# Mutating a minibinder against a tetratricopeptide repeat protein

The target was a tetratricopeptide repeat protein from Aquabacterium sp., possibly a single domain of it.

Target sequence: MSEIEQGAQEVLRVPLWVKAMVAVGGVLFVLQLPGFQTSLTDAVDKSRAQTAFDRADFAQAITLYAGLHAKYPEELSFTRKLGFAYYQSGQYPAALQTFDQLVGKTMSKDEVNKIEAAVADMAKKLNLDSK

Starting binder sequence: MKSLEEQLDELADEFAAGGDLGEAKIEALRIYIRAVRERASPEILERVLQMFPEIREKMRREEEERRRAA

The two are predicted to dock like this:
């Protein structure tokens, strides 16, 4: 009994410099994985896209969100941002097509209301509901 | 493929029959997007636009009844 417990404790008493080497090696290994590099690039692209959207640089926002949407078509947040970037830039056919891809997916009540308002505004600007 | 008018008629029938109001609103939005894309007639656009406040009001009434029953 006690010798088995002592053996387990001796395995746990690995010198600190060995633990540090293993941790450094683990970090370096993870950093070289293609999935980690892709994830880091996508995080940068998401941040740049949101910044462009927030400053009304919709041409850049469209470029970045279109790329993210093509890579991750099931990620509805990119499709949503792309649709609103098209809408804010005045590219109404593209915005409507993008919103059509969203409708019927999982959507909050607030998102449905926002898309309804955008479509109404586009209809007004296309002169479809005048009079 | 159904025409816009057929889609709208089906939505109106399902709404009158007491179908799921969340689905009714999503279907109304789908029809509205298509109507704007296809530059539908003013009559069709007005019909779909009138569905939204009707659905919204019925959702409000059912929410209120649920709260009273609780």
């Amino acid at each position: 009994m006690s010798e088995i417990e002592q053996g387990a404790q001796e395995v746990l008493r690995v010198p600190l410099w060995v633990k540090a080497m293993v941790a450094v090696g683990g970090v370096l290994f993870v950093l070289q994985l293609p999935g980690f590099q892709t994830s880091l690039t996508d995080a940068v692209d998401k941040s740049r896209a949101q910044t462009a959207f927030d400053r009304a640089d919709f041409a850049q926002a469209i470029t970045l969100y279109a790329g993210l949407h093509a890579k991750y078509p099931e990620e509805l947040s990119f499709t949503r941002k792309l649709g609103f970037a098209y809408y804010q830039s005045g590219q109404y056919p593209a915005a409507l097509q993008t919103f059509d891809q969203l409708v019927g997916k999982t959507m909050s009540k607030d998102e449905v209301n926002k898309i309804e308002a955008a479509v109404a505004d586009m209809a007004k600007k296309l002169n479809l509901d005048s009079k | 493929m159904k025409s816009l008018e057929e889609q709208l008629d089906e939505l109106a029938d399902e709404f009158a029959a007491g179908g799921d109001l969340g689905e009714a609103k999503i279907e109304a939005l789908r029809i509205y997007i298509r109507a704007v894309r296809e530059r539908a007639s003013p009559e069709i656009l007005e019909r779909v636009l009138q569905m939204f406040p009707e659905i919204r009001e019925k959702m409000r009434r059912e929410e209120e009844e649920r709260r009273r029953a609780a």

The site lay near the target's C-terminus, across two helices and adjoining loops. It mixed nonpolar residues, including Leu96, Phe99, Val103 and Val119, with the acidic Asp100, Glu116 and Asp129. The binder, 70 residues long, faced it with its second and third helices. Any residue numbered above 70 here is the target's, and all others are the binder's.

All structures and effects described here came from computational prediction, not measurement. Each round mutated the working design, the best so far, and was judged against it. Mutations were carried forward only where stated.

## Round 1

The mutation p.Arg56Tyr was predicted to be strongly deleterious. Arg56, on binder helix 3, had formed a salt bridge with target Glu116, and with tyrosine the complex could not be modelled reliably. An uncharged ring cannot replace that ion pair, which probably mattered.

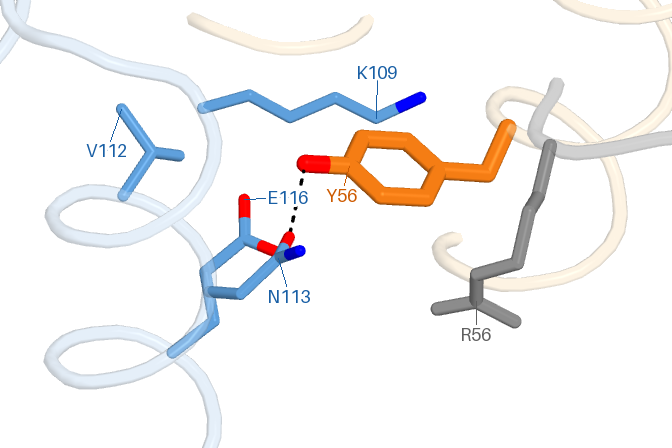
Close-up of p.Arg56Tyr near target Lys109, Val112, Asn113 and Glu116, with the old side chain in gray, the new one in orange and target residues in blue. Dashes in these pictures mark polar contacts in a single prediction; a bond that most other predictions lack is treated as absent in the text.

## Round 2

With p.Phe52Leu, the variant outperformed the start in silico and became the working design. Phe52, on helix 3, had rested against target Glu116, which leucine only grazed. The binder also lost a Lys25 hydrogen bond to Asn113 and a Leu29 contact with Val112. A smaller side chain may have fitted better beside the glutamate, but the contacts did not explain the gain.

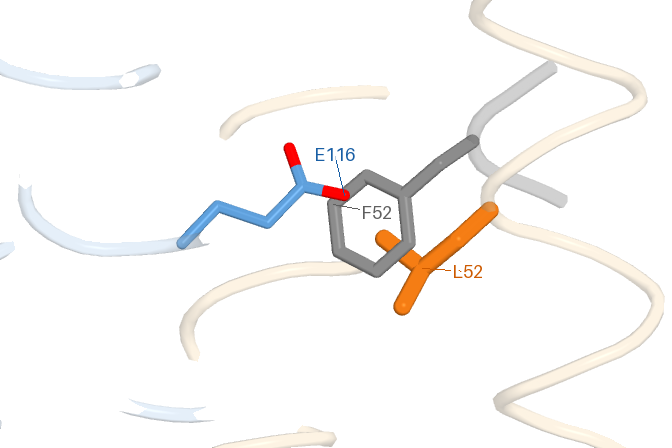
The p.Phe52Leu mutation beside target Glu116.

## Round 3

The prediction for p.Leu49Arg was neutral. On helix 3, leucine had scarcely reached target Asp129, whereas arginine lay against it and formed a salt bridge. Arg30 also gained contact with Val103. An ion pair at the edge of a site may barely repay the cost of displacing water.

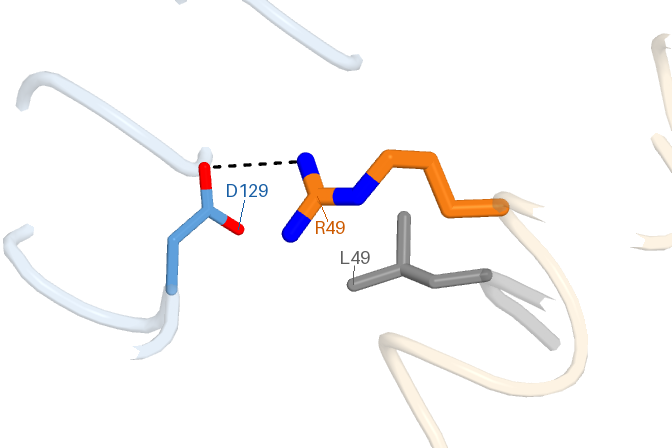
The p.Leu49Arg mutation with target Asp129.

## Round 4

The combination p.Ile26Arg + p.Leu29Glu + p.Ile33Glu + p.Val36Ala underperformed badly in silico, leaving no dependable binding mode. These helix 2 residues had formed a nonpolar stripe: Ile26 met target Val112, Leu29 met Val103 and Ile115, Ile33 met Leu96, Phe99 and Val119, and Val36 met Ala123. Three charges and a shortened side chain probably spoiled that packing, though their shares could not be separated.

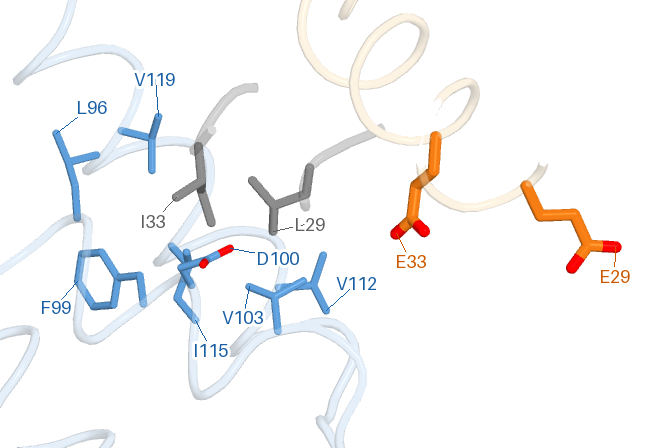
The p.Ile33Glu and p.Leu29Glu mutations near target Leu96, Phe99, Val103 and Ile115, with the variant laid onto the earlier design's pose.

## Round 5

Together, p.Tyr32Glu + p.Arg37His + p.Leu52Ile + p.Arg56Gln were predicted to be highly deleterious. The binder's placement became uncertain. Tyr32 had covered target Val119 and Ala120, Arg37 had paired with Asp100, and Leu52 had brushed Arg56's partner, Glu116. Removing both arginines while putting an acid over nonpolar surface was a plausible cause.

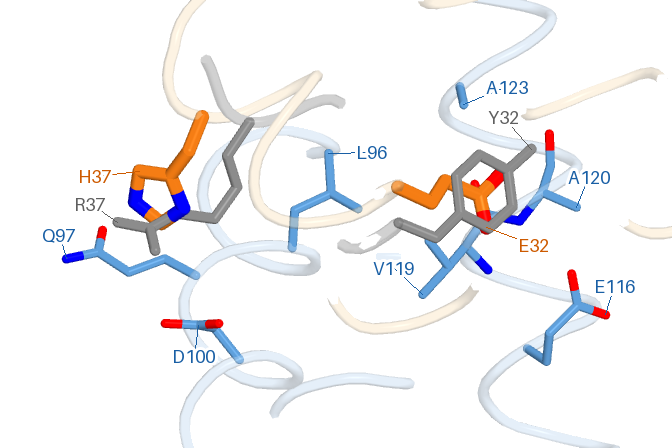
The p.Tyr32Glu and p.Arg37His mutations near target Asp100, Val119 and Ala120.

## Round 6

On its own, p.Arg30Phe underperformed by a wide margin in silico. Arg30, on helix 2, had hydrogen-bonded to the backbone of target Val103, while phenylalanine made no lasting contact. Leu29 also lost Val103, and Ile33 lost Phe99, suggesting that the ring disturbed the neighbouring packing.

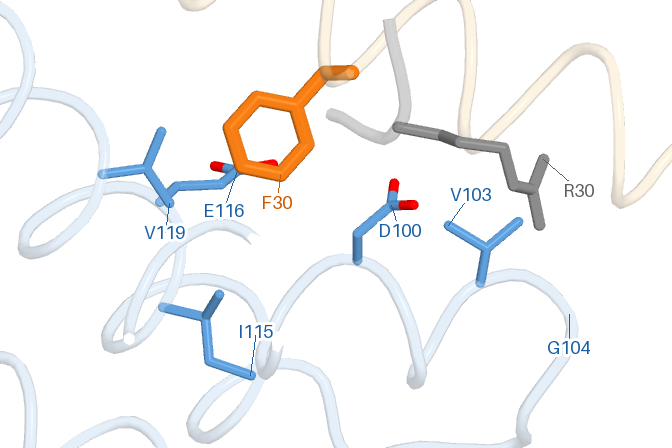
The p.Arg30Phe mutation with target Asp100, Val103 and Gly104.

## Round 7

The p.Ala24Leu variant performed about as well as the working design in silico. Neither side chain at this helix 2 position engaged the target consistently, so the added bulk presumably had nothing there to grip.

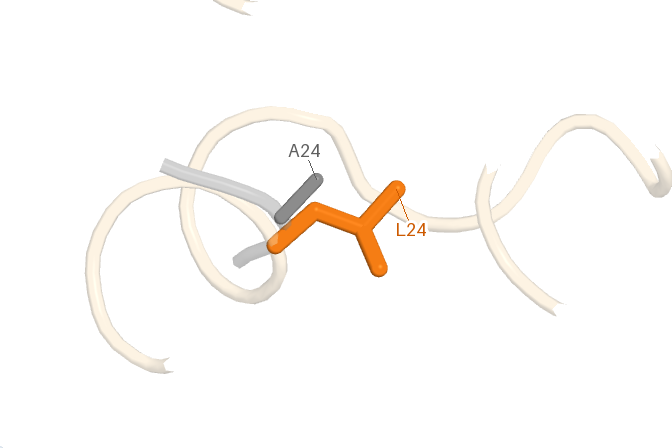
The p.Ala24Leu mutation, with no target residue close enough to be drawn.

## Round 8

For p.Glu27Arg + p.Ile33Arg + p.Leu49Arg + p.Leu52Ile, the predicted effect was severely deleterious, and no credible complex emerged. Glu27 had made no regular target contact, and Leu49 and Leu52 only marginal ones. Arg33 was the likeliest culprit, placing a charge where isoleucine had nestled among target Leu96, Phe99 and Val103, but it was not tested alone.

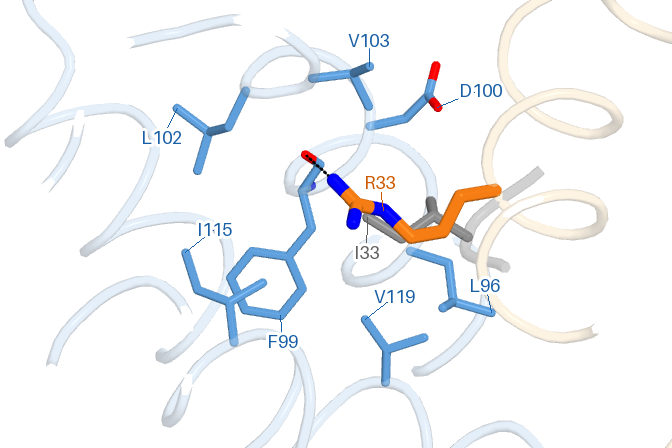
The p.Ile33Arg mutation among target Leu96, Phe99, Asp100 and Val103.

## Round 9

The set p.Leu29Arg + p.Ile33Phe + p.Arg39Gly + p.Met59Phe greatly underperformed in silico. The model could not position this binder with confidence. Loop residue Arg39 had leaned on target Leu128, while Met59 had no stable contact. Charge at 29 and bulk at 33 may both have disrupted packing around target Val103.

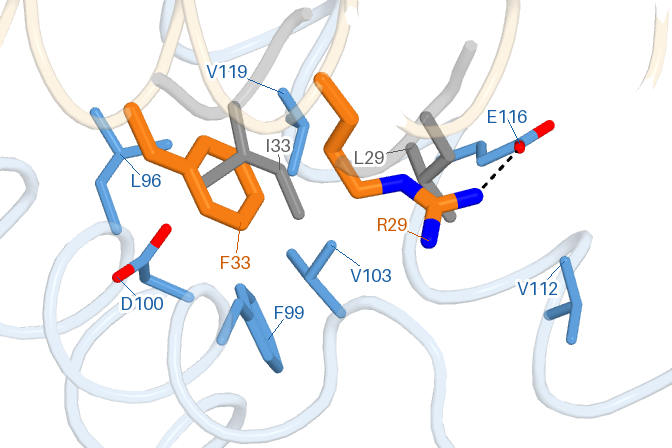
The p.Ile33Phe and p.Leu29Arg mutations near target Phe99, Val103 and Glu116.

## Round 10

Tested alone, p.Ile33Phe was predicted to be deleterious. The binder adopted a different pose, in which phenylalanine kept target Phe99 and Val119 but exchanged Leu96, Asp100 and Val103 for Ile115 and Glu116. Being nonpolar was apparently not enough, and the ring probably did not fit isoleucine's space.

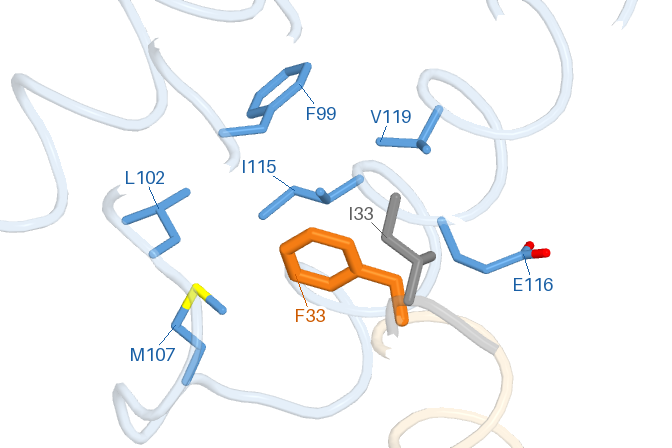
The p.Ile33Phe mutation with target Phe99, Ile115, Glu116 and Val119, with the old binder laid onto the new pose.

## Round 11

The combination p.Ala24Leu + p.Val48Ile + p.Leu49Arg + p.Pro53Arg was predicted to be beneficial, and all four mutations entered the working design. Only Arg49 engaged the target steadily, through a salt bridge with Asp129. Elsewhere, Lys25 regained its hydrogen bond to Asn113, Arg30 settled against Val103, and Val36 took over Val119 from Ile33.

Leu24 and Arg49 had each been neutral alone, so the new bridge could not simply take the credit. Replacing proline may have steadied helix 3, since proline lacks the backbone NH that helices use, but that change was never isolated.

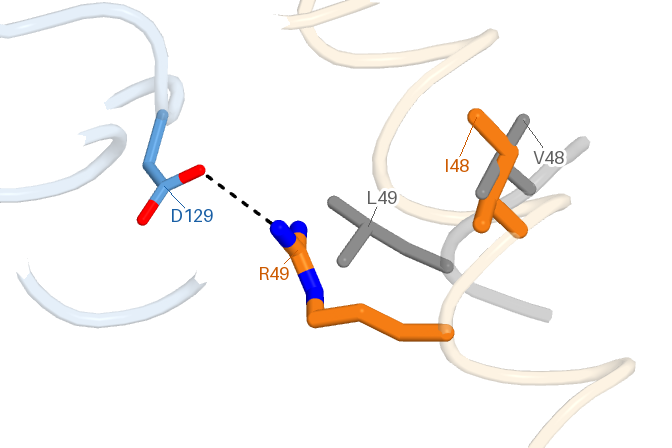
The p.Leu49Arg and p.Val48Ile mutations with target Asp129.

## Round 12

By itself, p.Ile33Glu was predicted to be sharply deleterious. Isoleucine had contacted target Leu96, Phe99, Asp100 and Val103, whereas glutamate yielded no trustworthy pose. Burying a carboxylate among nonpolar groups is costly, and Asp100 probably added repulsion.

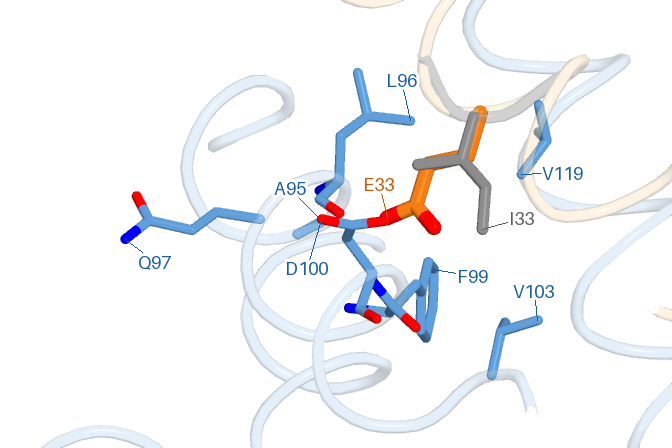
The p.Ile33Glu mutation near target Leu96, Phe99, Asp100 and Val103, with the variant laid onto the earlier design's pose.

## Round 13

With p.Ile33Ala + p.Val36Ile + p.Arg37Gln + p.Pro42Arg, the binder underperformed heavily in silico and lacked a well-defined placement. Alanine probably underfilled isoleucine's space, and glutamine could not keep the salt bridge to target Asp100. Val36 had sat against Leu96, Val119 and Ala123, and Pro42 against Asp129 and Ser130, so any of the four could have contributed.

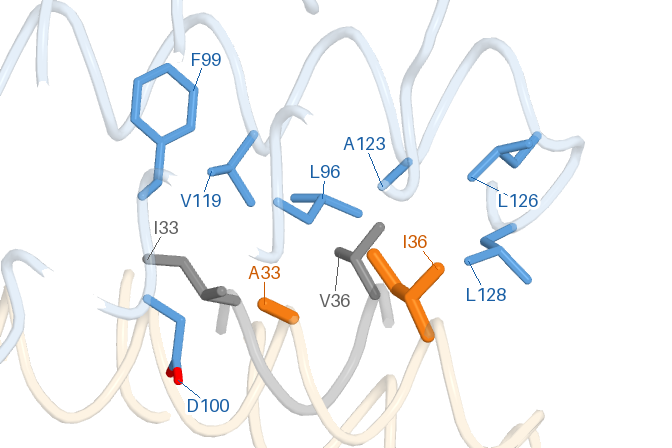
The p.Val36Ile and p.Ile33Ala mutations near target Leu96, Phe99, Val119 and Ala123.

## Round 14

The charge reversal p.Arg30Glu was predicted to be neutral. Glutamate lost the hydrogen bond to the backbone of target Val103 but still lay against that residue. The bond therefore seemed dispensable, and phenylalanine's setback in round 6 more likely reflected disturbed packing.

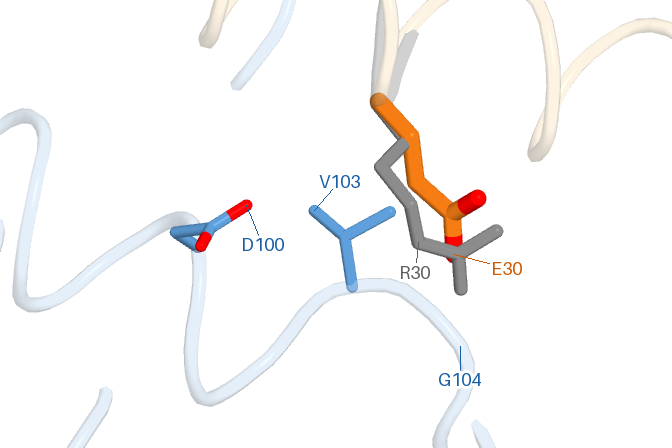
The p.Arg30Glu mutation with target Asp100, Val103 and Gly104.

## Round 15

The variant p.Lys25Leu + p.Arg39Gly + p.Arg53Lys + p.Glu63Asp roughly matched the working design in silico. Leu25 kept target Val112 but lost the bond to Asn113, Gly39 hardly reached Leu128, and Lys53 remained without steady contacts. Asp63 gained a salt bridge to Lys109, Ile26 reached Met107, Tyr32 reached Glu116, and Arg56 hydrogen-bonded to Asn113. These gains may have offset the losses.

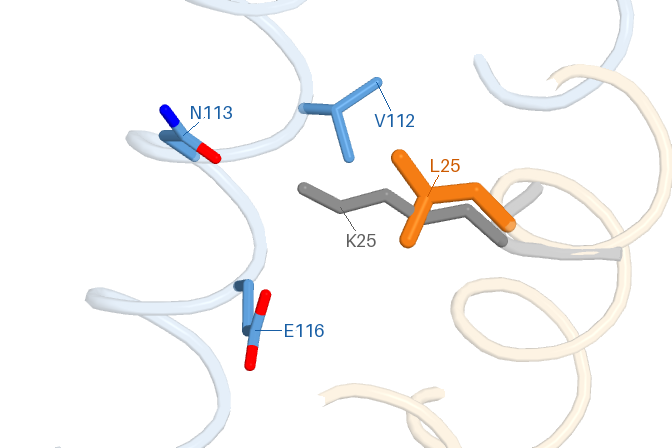
The p.Lys25Leu mutation with target Val112, Asn113 and Glu116.

## Round 16

Combined, p.Gly22Ile + p.Lys25Leu + p.Arg34Lys + p.Leu52Phe had a neutral predicted effect. Ile22 skimmed target Met107 and Lys109, and position 34 stayed unengaged. Leu25 again kept only Val112, while Ile26, Tyr32 and Arg56 repeated their gains from round 15. Phe52 rested on Glu116 as leucine by now did, so leucine's earlier advantage may have depended on context or been masked here.

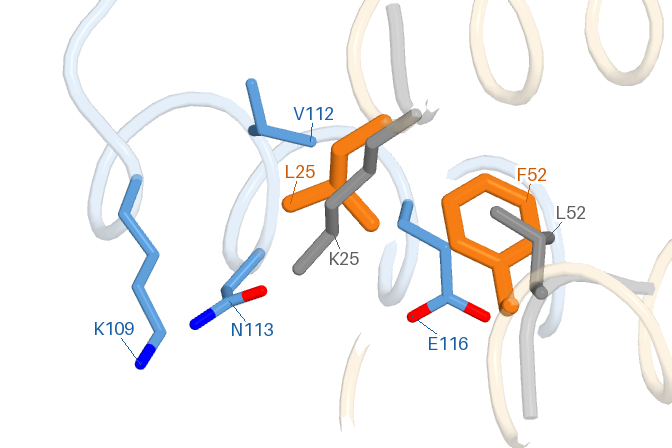
The p.Lys25Leu and p.Leu52Phe mutations near target Val112, Asn113 and Glu116.

## Round 17

The mutations p.Lys25Phe + p.Leu29Trp + p.Ile33Leu + p.Arg56His were jointly predicted to be very deleterious, with no reliable docking arrangement. Tryptophan may have crowded Leu29's place against target Val103, Ile115 and Glu116, and leucine altered the branching at 33. Neither Phe25 nor the mostly uncharged His56 was suited to preserving the old polar links to Asn113 and Glu116.

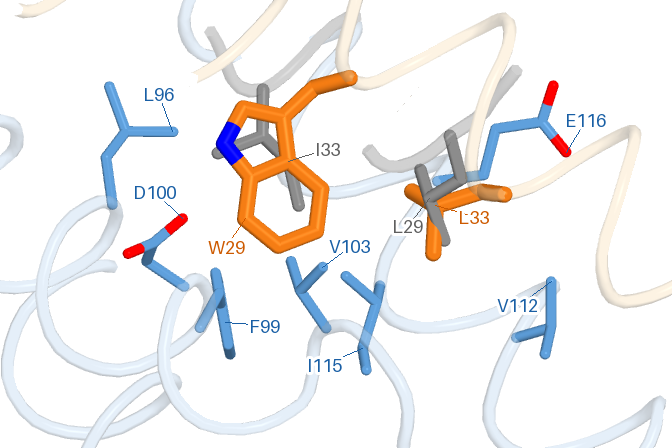
The p.Leu29Trp and p.Ile33Leu mutations near target Phe99, Val103, Ile115 and Glu116.

## Round 18

In silico, p.Lys25Val + p.Ile26Trp + p.Tyr32Asn + p.Arg56Asn underperformed markedly. Trp26 spread from target Val112 onto Leu102, Val103, Gly104 and Met107, and hydrogen-bonded to the Lys105 backbone. However, Val25 lost Asn113 and nearly lost Val112, Asn32 lost Ala120, and Asn56 lost Glu116. Leu29 also left Val103, and Val119 passed from Val36 to Ile33. Tryptophan's extra contacts apparently could not make up for these losses, and may have caused some.

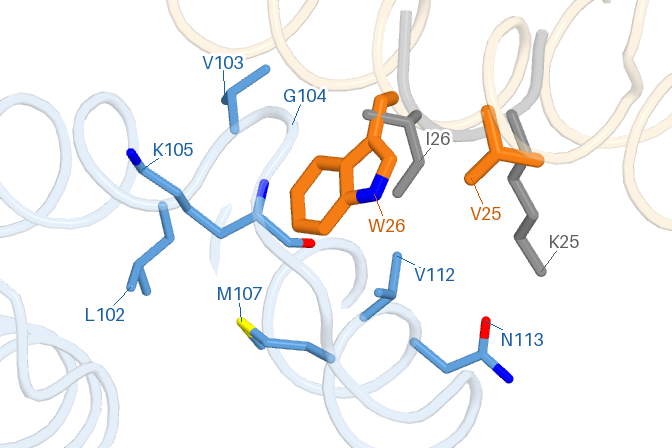
The p.Ile26Trp and p.Lys25Val mutations near target Val103, Lys105, Met107 and Val112.

## Round 19

Shortening a side chain with p.Ile26Val was predicted to be neutral. Isoleucine had sat against target Val112, while valine only brushed Val103, Gly104 and Val112. Close packing here seemed to matter little.

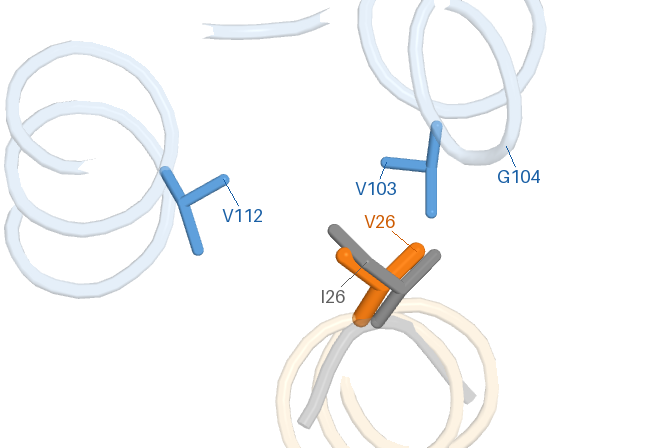
The p.Ile26Val mutation with target Val103, Gly104 and Val112.

## The final design

The best design came from round 11 and carried p.Ala24Leu + p.Val48Ile + p.Leu49Arg + p.Phe52Leu + p.Pro53Arg. It far outperformed the start in silico, and its interface was modelled with confidence.

Final binder sequence: MKSLEEQLDELADEFAAGGDLGELKIEALRIYIRAVRERASPEILERIRQMLREIREKMRREEEERRRAA

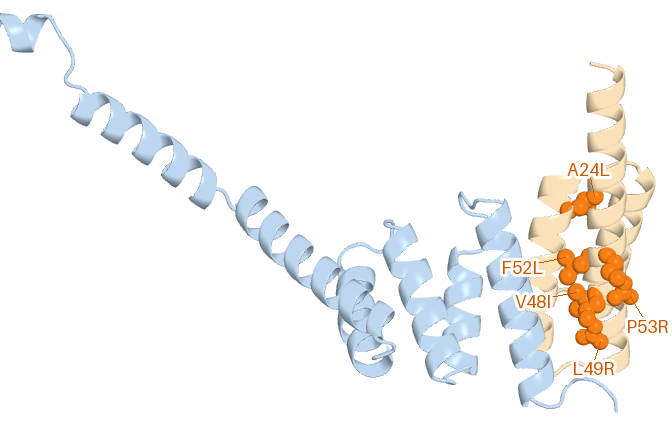
The whole final complex, with the target in pale blue, the binder in pale orange and side chains that differ from the start as orange spheres.

## What the predictions favored

The predictions favored a nonpolar stripe on binder helix 2, centred on Ile33 against target Leu96, Phe99 and Val103. Every variant that replaced it underperformed, including the single changes to glutamate and phenylalanine. Leu29, Tyr32 and Val36 completed the stripe over Ile115, Val119, Ala120 and Ala123, although they were only mutated in combinations.

Around it, arginines met the target's acids. Arg56 with Glu116 had the clearest support, Arg37 with Asp100 was tested only in groups, and Arg49 with Asp129 was neutral alone. Leucine was modelled as preferable to phenylalanine at 52, at least initially. The periphery was more forgiving, accepting valine at 26, glutamate at 30 and, in combinations, leucine at 25 and glycine at 39.

The changes to avoid, by these predictions, were charge in the nonpolar stripe, phenylalanine at 30 or 33, and loss of the arginine facing target Glu116.